A tyrosine on one of the target's helices lay against four side chains of the starting binder, three aromatic rings and a leucine. The target was a DUF1798 family protein from Geomicrobium, and the binder was a 64-residue minibinder that met it with two helices.

Target sequence: MVQQLRERSLQLLSDVERAKQYHRQKQEGQSFSFEGTILPFVNEVQERVEVWRGEALAFAEENAMNTLNAVQIEHTYENMYVIPTESFQAHVREKRYEERIQAIYYVMELLFDEMNEKSNAD

Starting binder: SRRRRFFRELRAVFQKLLRLYFEIAKRAEERGGDDDDDDDELDALREAILDFYFDVRREYERRQ

Structure prediction before any mutation:
């Protein structure tokens, strides 16, 4: 269970990096097909974050993480819907876009720290 | 299950709205792409689509 959540979390971080790459490419003038690139990528991330959300909430509950951590997981879930969608626009609120990414990183670090503590206690 | 069907149908509607959004955005880029009013309208539309999805999903979960 812990190893599964870790793998899901690492995959989502890889998705964030790919979203950032798409955003840079779009800003540099690259066009993207909706059916060929945008929709498949957005769908893949959505499916992954749906599974991650359930596993992260269960992990937080099992390990007595407080209600604030559950709110952080829900915000990360929402950010993982927003970032892939915004990445294919050249003109976004860039400070807000970066703040969402930093929020994702922060919550993932909290989860990795807790998962590492549980693995080391075994 | 009814829950699984509900979310499948909700996601299908969301994807159609995203398609419309990206078609509108593409047409705006073809018109020159630097109009601040177009950028604000596109931002508002994208946010409305995402808010709609999350609001409907949250309301469904609350009733369960």
């Amino acid at each position: 269970m812990v190893q599964q959540l870790r793998e899901r979390s690492l995959q989502l971080l890889s998705d964030v990096e790919r979203a950032k790459q798409y955003h840079r490419q779009k800003q540099e003038g690259q066009s993207f097909s909706f059916e060929g690139t945008i929709l498949p990528f957005v769908n893949e991330v959505q499916e992954r974050v749906e599974v991650w959300r359930g596993e992260a909430l269960a992990f937080a509950e099992e390990n007595a993480m407080n209600t604030l951590n559950a709110v952080q997981i829900e915000h990360t879930y929402e950010n993982m819907y927003v970032i892939p969608t915004e990445s294919f626009q050249a003109h976004v609120r860039e400070k807000r876009y970066e703040e969402r990414i930093q929020a994702i990183y922060y919550v993932m670090e909290l989860l990795f720290d807790e998962m590492n503590e549980k693995s080391n206690a075994d | 299950s009814r829950r699984r069907r509900f979310f499948r149908e909700l996601r299908a509607v969301f994807q159609k709205l995203l398609r419309l959004y990206f078609e509108i955005a593409k047409r705006a880029e073809e018109r020159g792409g630097d109009d601040d009013d177009d950028d604000d309208e596109l931002d508002a539309l994208r946010e409305a689509i995402l808010d709609f999805y999350f609001d409907v999903r949250r309301e469904y979960e609350r009733r369960q």

That tyrosine was target Y81. All structures and binding effects here were predicted, and none was measured. Each mutant was made from, and compared with, the best design so far, called the baseline. Swaps always refer to the binder.

## Mutant 1

E47Q+L50F, both on helix 2: probably a better binder, by prediction. F50 kept the leucine's contacts with target Y81 and V82 and also reached T85, so the ring plausibly covered that patch more fully. Q47 gave up salt bridges to target R93 and R96. Neither swap was tested alone, and both entered the baseline.

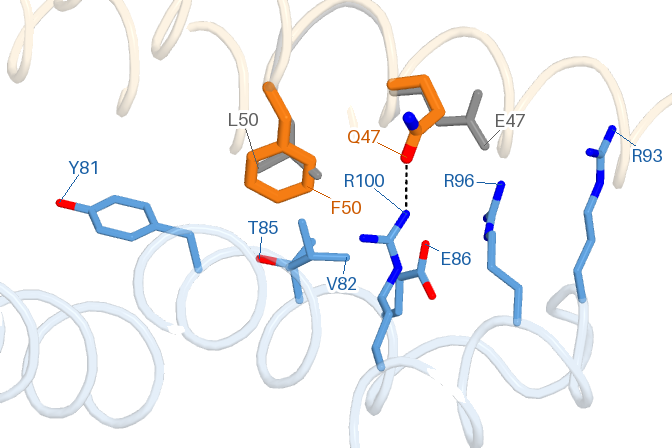
E47Q+L50F, with old side chains gray, new ones orange, and target residues including Y81, V82, T85, R93 and R96 blue. These views use one predicted model apiece and draw its polar contacts as dashes; the discussion ignores those that don't recur across predictions.

## Mutant 2

After A25D+A28L on helix 1, the predicted affinity was far lower. D25, like the alanine, only grazed target Q89, and position 28 still had no lasting partner. Hydrogen bonds from binder R11 to target Q46 and from the binder's G33 backbone to target H91 disappeared. An unpartnered carboxylate may have been costly, though L28 could share the blame.

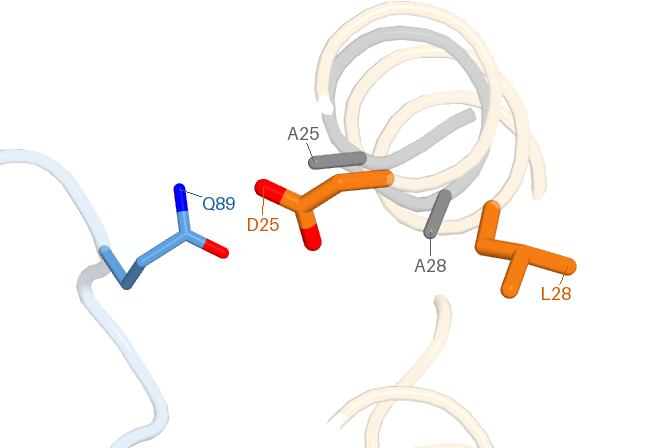
A25D+A28L beside target Q89.

## Mutant 3

Here the swaps were D43W+R57L on helix 2, and modelled binding was greatly diminished. D43 had formed salt bridges with target R93 and R96, while R57 had paired with target E50 and hydrogen-bonded to Y77. The replacements merely rested against target R93 and Y77, apparently too little to repay the loss of charge pairing at both sites.

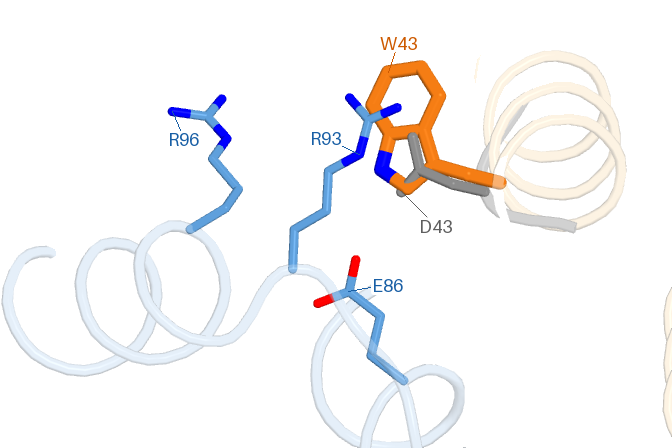
D43W with target E86, R93 and R96.

## Mutant 4

The Y21L+D43F mutant's computed grip was about as tight as before, so the baseline stood. On helix 1, L21 still touched target Q89 but lacked the tyrosine's hydrogen bond. F43 traded the aspartate's salt bridges for packing along target loop residues H91, V92 and R93. The added surface may have offset the lost polar bonds.

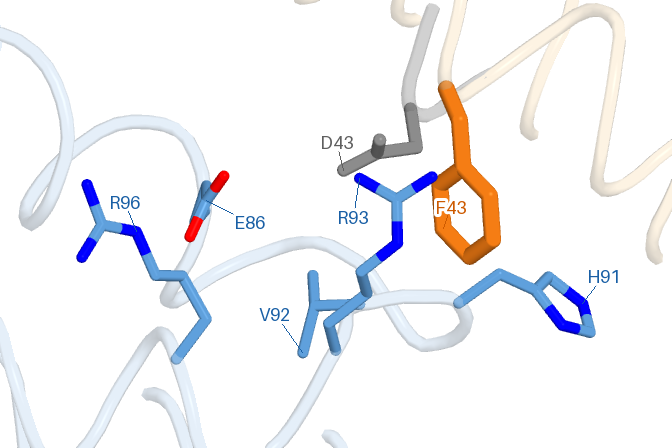
D43F with target E86, H91, V92, R93 and R96.

## Mutant 5

The thing to know about A25N+F50W is that it sharply weakened the predicted interaction. N25 scarcely reached target Q89, and W50 met target Y81, V82 and T85 just as phenylalanine had. The indole may have been too bulky, but the contacts did not explain the drop.

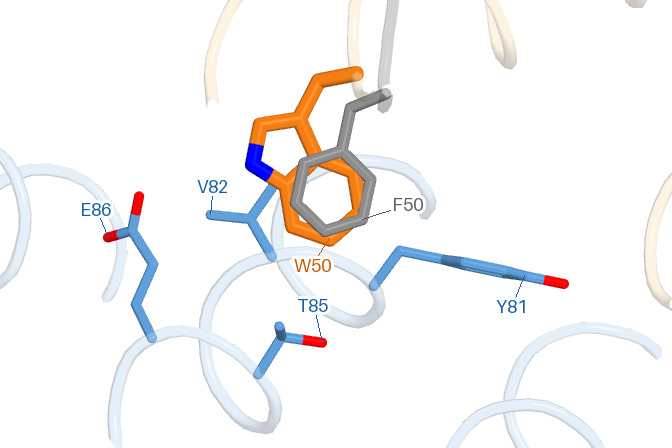
F50W with target Y81, V82, T85 and E86.

## Mutant 6

L18F+G33Q: probably a worse binder, as modelled. On helix 1, F18 turned the leucine's glancing contacts into packing against target F34, I38, V42 and T85. In the binder's loop, however, Q33 lost the glycine's backbone hydrogen bond to target H91. Glycine allows backbone angles that other residues resist, which may have mattered more than the extra packing.

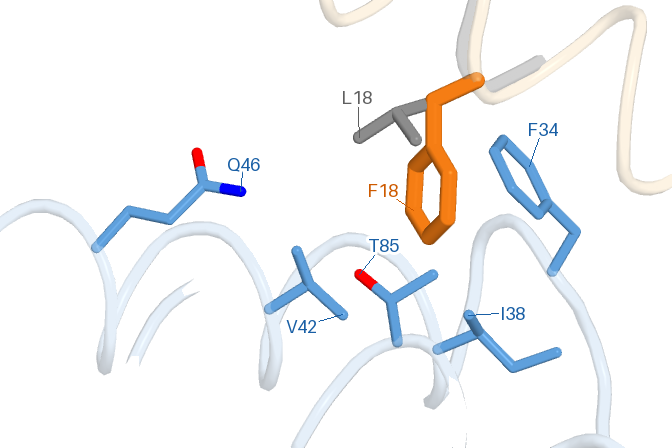
L18F among target F34, I38, V42, Q46 and T85.

## Mutant 7

After E29Y+R58L, the expected affinity was much lower. Each helix lost a salt bridge, E29 to target K26 and R58 to target E78. Y29 only brushed target H91, L58 found no stable partner, and the binder shifted on the target. Those widely spaced charge pairs may have helped hold it in register.

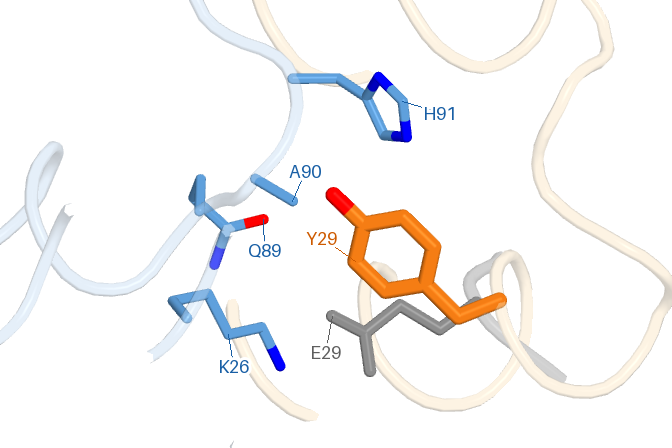
E29Y with target K26, Q89, A90 and H91.

## Mutant 8

Here helix 1 received Q15N+R19A, and predicted binding was essentially unaffected. The shorter N15 lost the hydrogen bond to target N43 and lay against L39. A19 stayed on target F34 but could not pair with E35. A new salt bridge from binder R11 to target E47 may have compensated. Neither swap was kept.

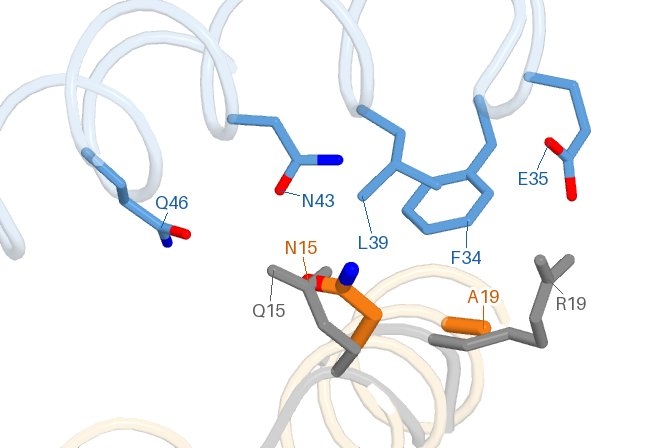
Q15N+R19A with target F34, E35, L39 and N43.

## Mutant 9

The Q15W+D39K mutant's modelled grip was far looser. W15 leaned on target N43 without the glutamine's hydrogen bond. On helix 2, K39 still touched target H91, but the binder's G33 backbone lost its bond to that histidine. Placing a positive charge near the loop carrying target R93 was one possible cost, and the indole's bulk another.

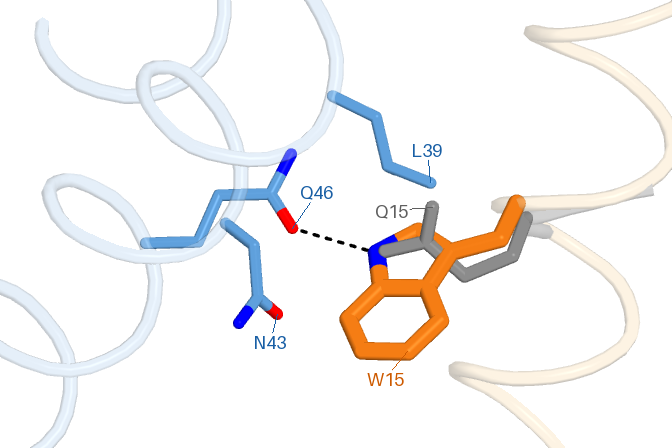
Q15W with target L39, N43 and Q46.

## Mutant 10

R11Q+F22M, on helix 1, greatly weakened the computed interaction. Q11 preserved the hydrogen bond to target Q46. F22 had nestled among target F34, I38, T85 and F88, whereas methionine held only F34 and T85, and binder F14 also came off target Y81. Losing the broad, rigid ring at 22 seemed the likelier cause.

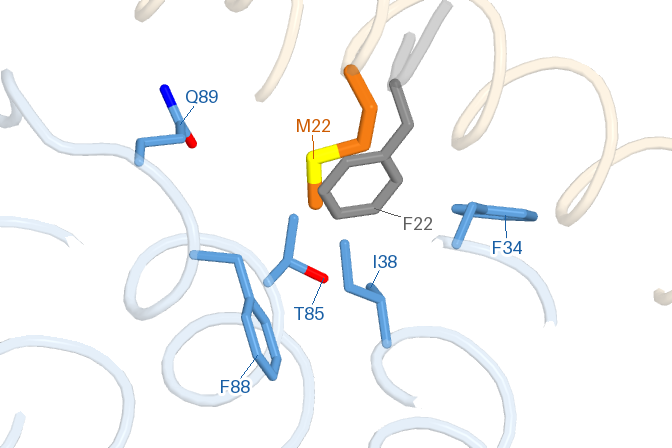
F22M among target F34, I38, T85 and F88.

## Mutant 11

Q15M+F22S: probably a far worse binder, by prediction. The mutant could not be placed reliably on the target, so its contacts were unknown. Methionine lacks the amide that had bonded to target N43, and a small polar serine would presumably leave the hydrophobic patch at target F34, I38 and F88 uncovered.

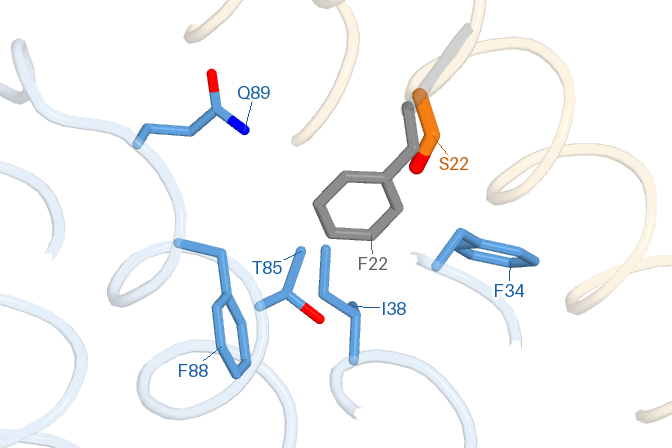
F22S laid onto the baseline's pose, with target F34, I38, T85 and F88.

## Mutant 12

After R46N+Y53I on helix 2, the predicted affinity was about the same. N46 replaced a salt bridge to target E86 with hydrogen bonds to E86 and Q89. I53 lost the tyrosine's hydrogen bond and most of its contact with target Y81. New packing by binder L18 and F22 may have made up the difference. The baseline was unchanged.

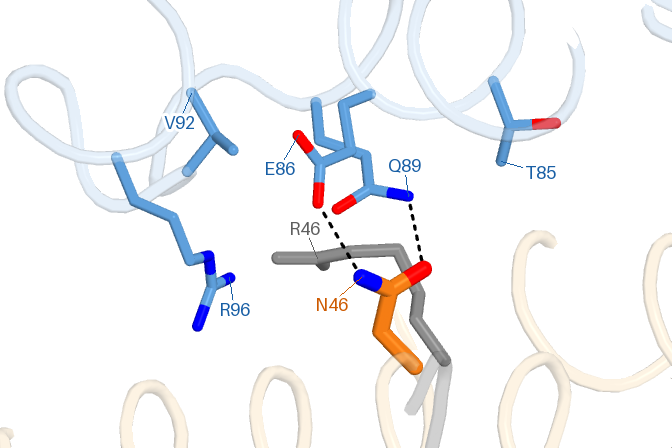
R46N with target T85, E86, Q89 and R96.

## Mutant 13

Here the pair was E29W+F54Y, and computed binding was severely diminished. No trustworthy placement emerged from which to read contacts. Tryptophan could not have kept the salt bridge to target K26, and the added hydroxyl at 54 may have fitted poorly where phenylalanine had lain against target Y77, E78 and Y81.

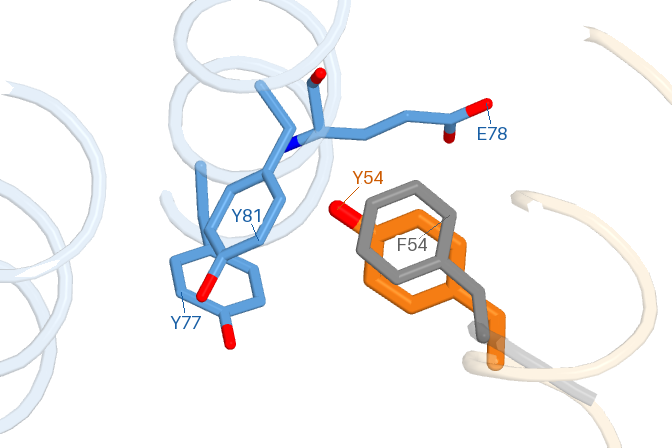
F54Y with target Y77, E78 and Y81.

## Mutant 14

The Y21L+A25D mutant's predicted grip was tighter than before. L21 stayed against target Q89 without the hydrogen bond. Where alanine had hardly touched, D25 packed against target Q89 and A90 and hydrogen-bonded to the backbone of A90 and H91 and to the H91 side chain. Carboxylates suit the exposed NH groups of such loops.

D25 had made none of these bonds in mutant 2, alongside Y21 and L28, and L21 had brought no net gain in mutant 4. The smaller residue at 21 perhaps let the aspartate settle onto the loop. Both swaps joined the baseline.

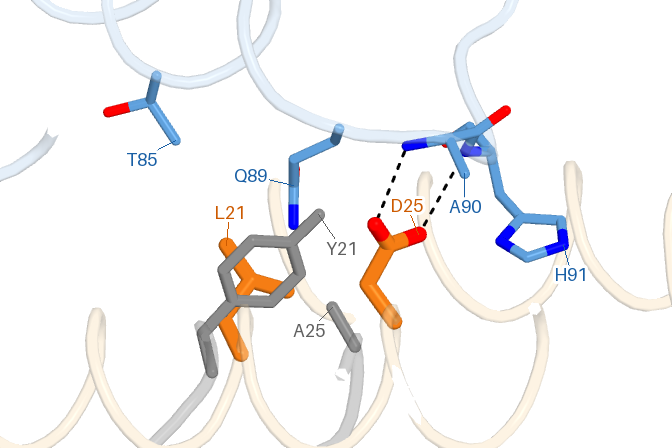
Y21L+A25D with target T85, Q89, A90 and H91.

## Mutant 15

The point about D40E+R63S, on helix 2, is that it left the modelled interaction much as it was. E40 lost the aspartate's salt bridge to target R93, and position 63 had no regular contact either way. That bridge seemed dispensable, perhaps because binder D43 also paired with the arginine. Neither swap was retained.

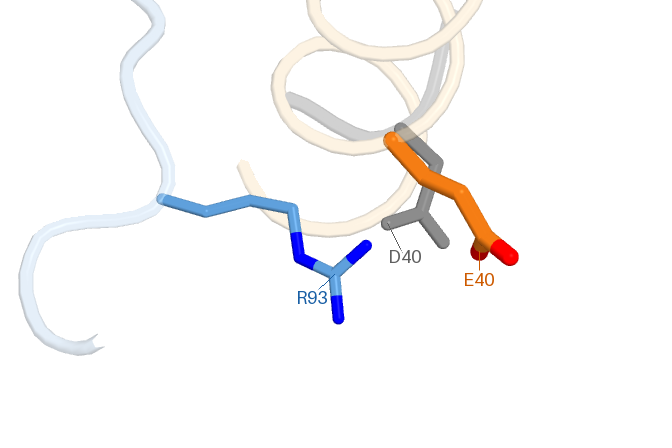
D40E beside target R93.

## Mutant 16

R11Q+R46K: probably a worse binder, as computed. Position 11 only skimmed the target before and after. K46 kept hydrogen bonds to target Q89 and the H91 backbone but lost the packing and salt bridge with E86. Arginine's broad guanidinium may have served these partners together better than a single amine could. Binder Q15 also lost its bond to target N43.

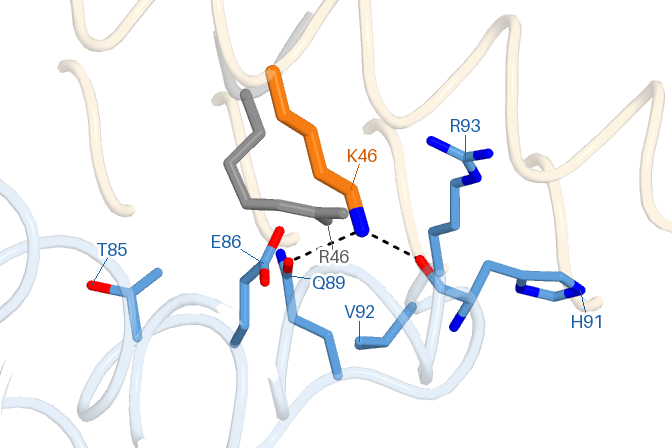
R46K with target E86, Q89 and H91.

## Mutant 17

After D43E+R46N, the expected affinity was lower. E43 preserved the salt bridges to target R93 and R96, but N46 held only target Q89, losing E86 and the H91 backbone. In mutant 12, where it was tolerated, the asparagine had still reached target E86, which might explain the difference.

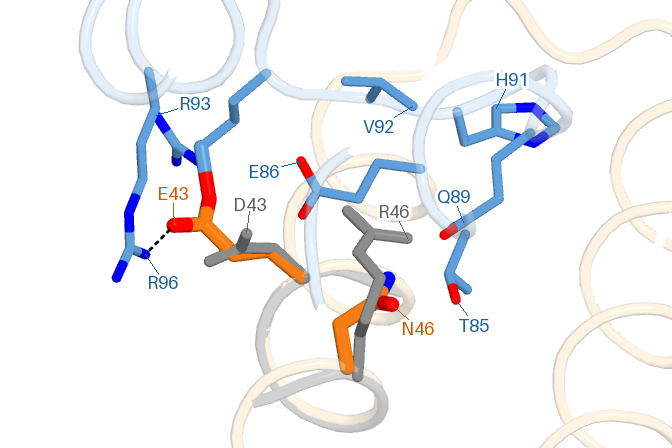
D43E+R46N with target E86, Q89, H91, R93 and R96.

## Mutant 18

Here A28V+Q47E was examined, and predicted binding hardly changed. V28 made fuller contact with target H91 than alanine had, and binder E47 turned a hydrogen bond to target R96 into a salt bridge. The swaps were not kept, but this quiet return to glutamate hinted that L50F had mattered more in mutant 1.

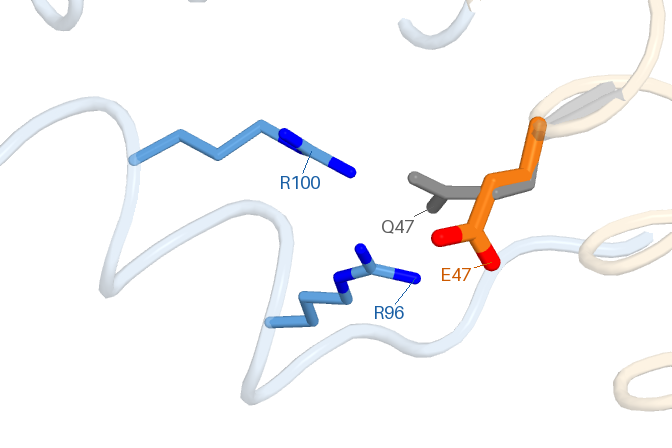
Q47E with target R96 and R100.

## Mutant 19

The F14H+D43F mutant's modelled grip was tighter than the baseline's. On helix 1, F14 had only grazed target Q46 and Y81, whereas H14 hydrogen-bonded to Q46. F43 exchanged salt bridges for packing against target R93 and R96, as aromatic rings often do with arginine, and removed a negative charge near target E86. Since D43F had also appeared in the neutral mutant 4, neither swap could take sole credit. Both were kept.

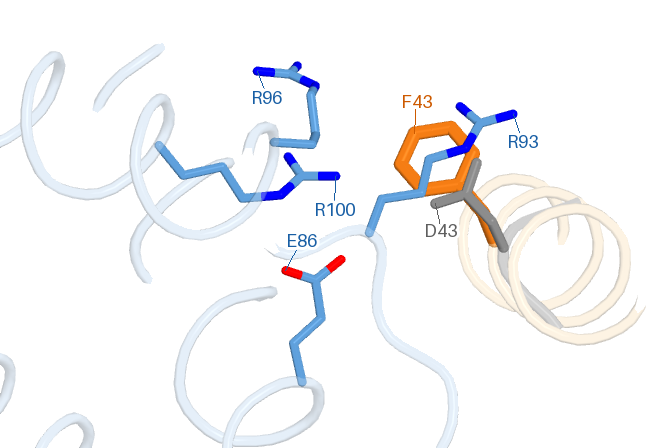
D43F with target E86, R93, R96 and R100.

## The resulting design

The best design carried F14H+Y21L+A25D+D43F+E47Q+L50F. It was predicted to bind far better than the starting binder, with a confidently modelled interface.

Final binder: SRRRRFFRELRAVHQKLLRLLFEIDKRAEERGGDDDDDDDELFALRQAIFDFYFDVRREYERRQ

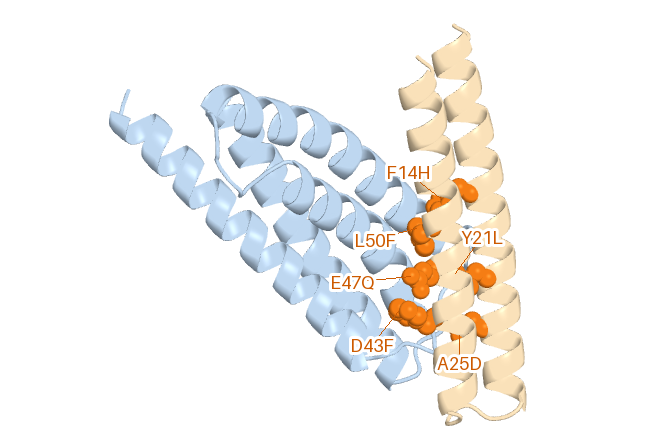
The whole final complex, with the target pale blue, the binder pale orange, and side chains that differ from the start as orange spheres.

## What this target wants

Because swaps came in pairs, preferences at single positions remain inferences. The predictions favored a core of binder phenylalanines: F22 against target F34, I38 and F88, F50 against target Y81, V82 and T85, and F54 against target Y77 and Y81.

At the target's Q89 to R93 loop, they favored an aspartate at binder position 25 together with leucine at 21, and an arginine at 46 linking the loop to target E86. A ring at binder position 43, against target R93 and R96, did well when accompanied by a hydrogen-bonding histidine at 14. Around the edges, the best design kept complementary charges, with binder E29 facing target K26 and binder R57 facing target E50.

The predictions went against mutants that removed the ring at binder position 22, enlarged those at 50 or 54, replaced the loop glycine at 33, or traded those edge charges for hydrophobic side chains. Every mutant that introduced a tryptophan fared far worse, so the predictions favored side chains matched to their neighbors over sheer bulk.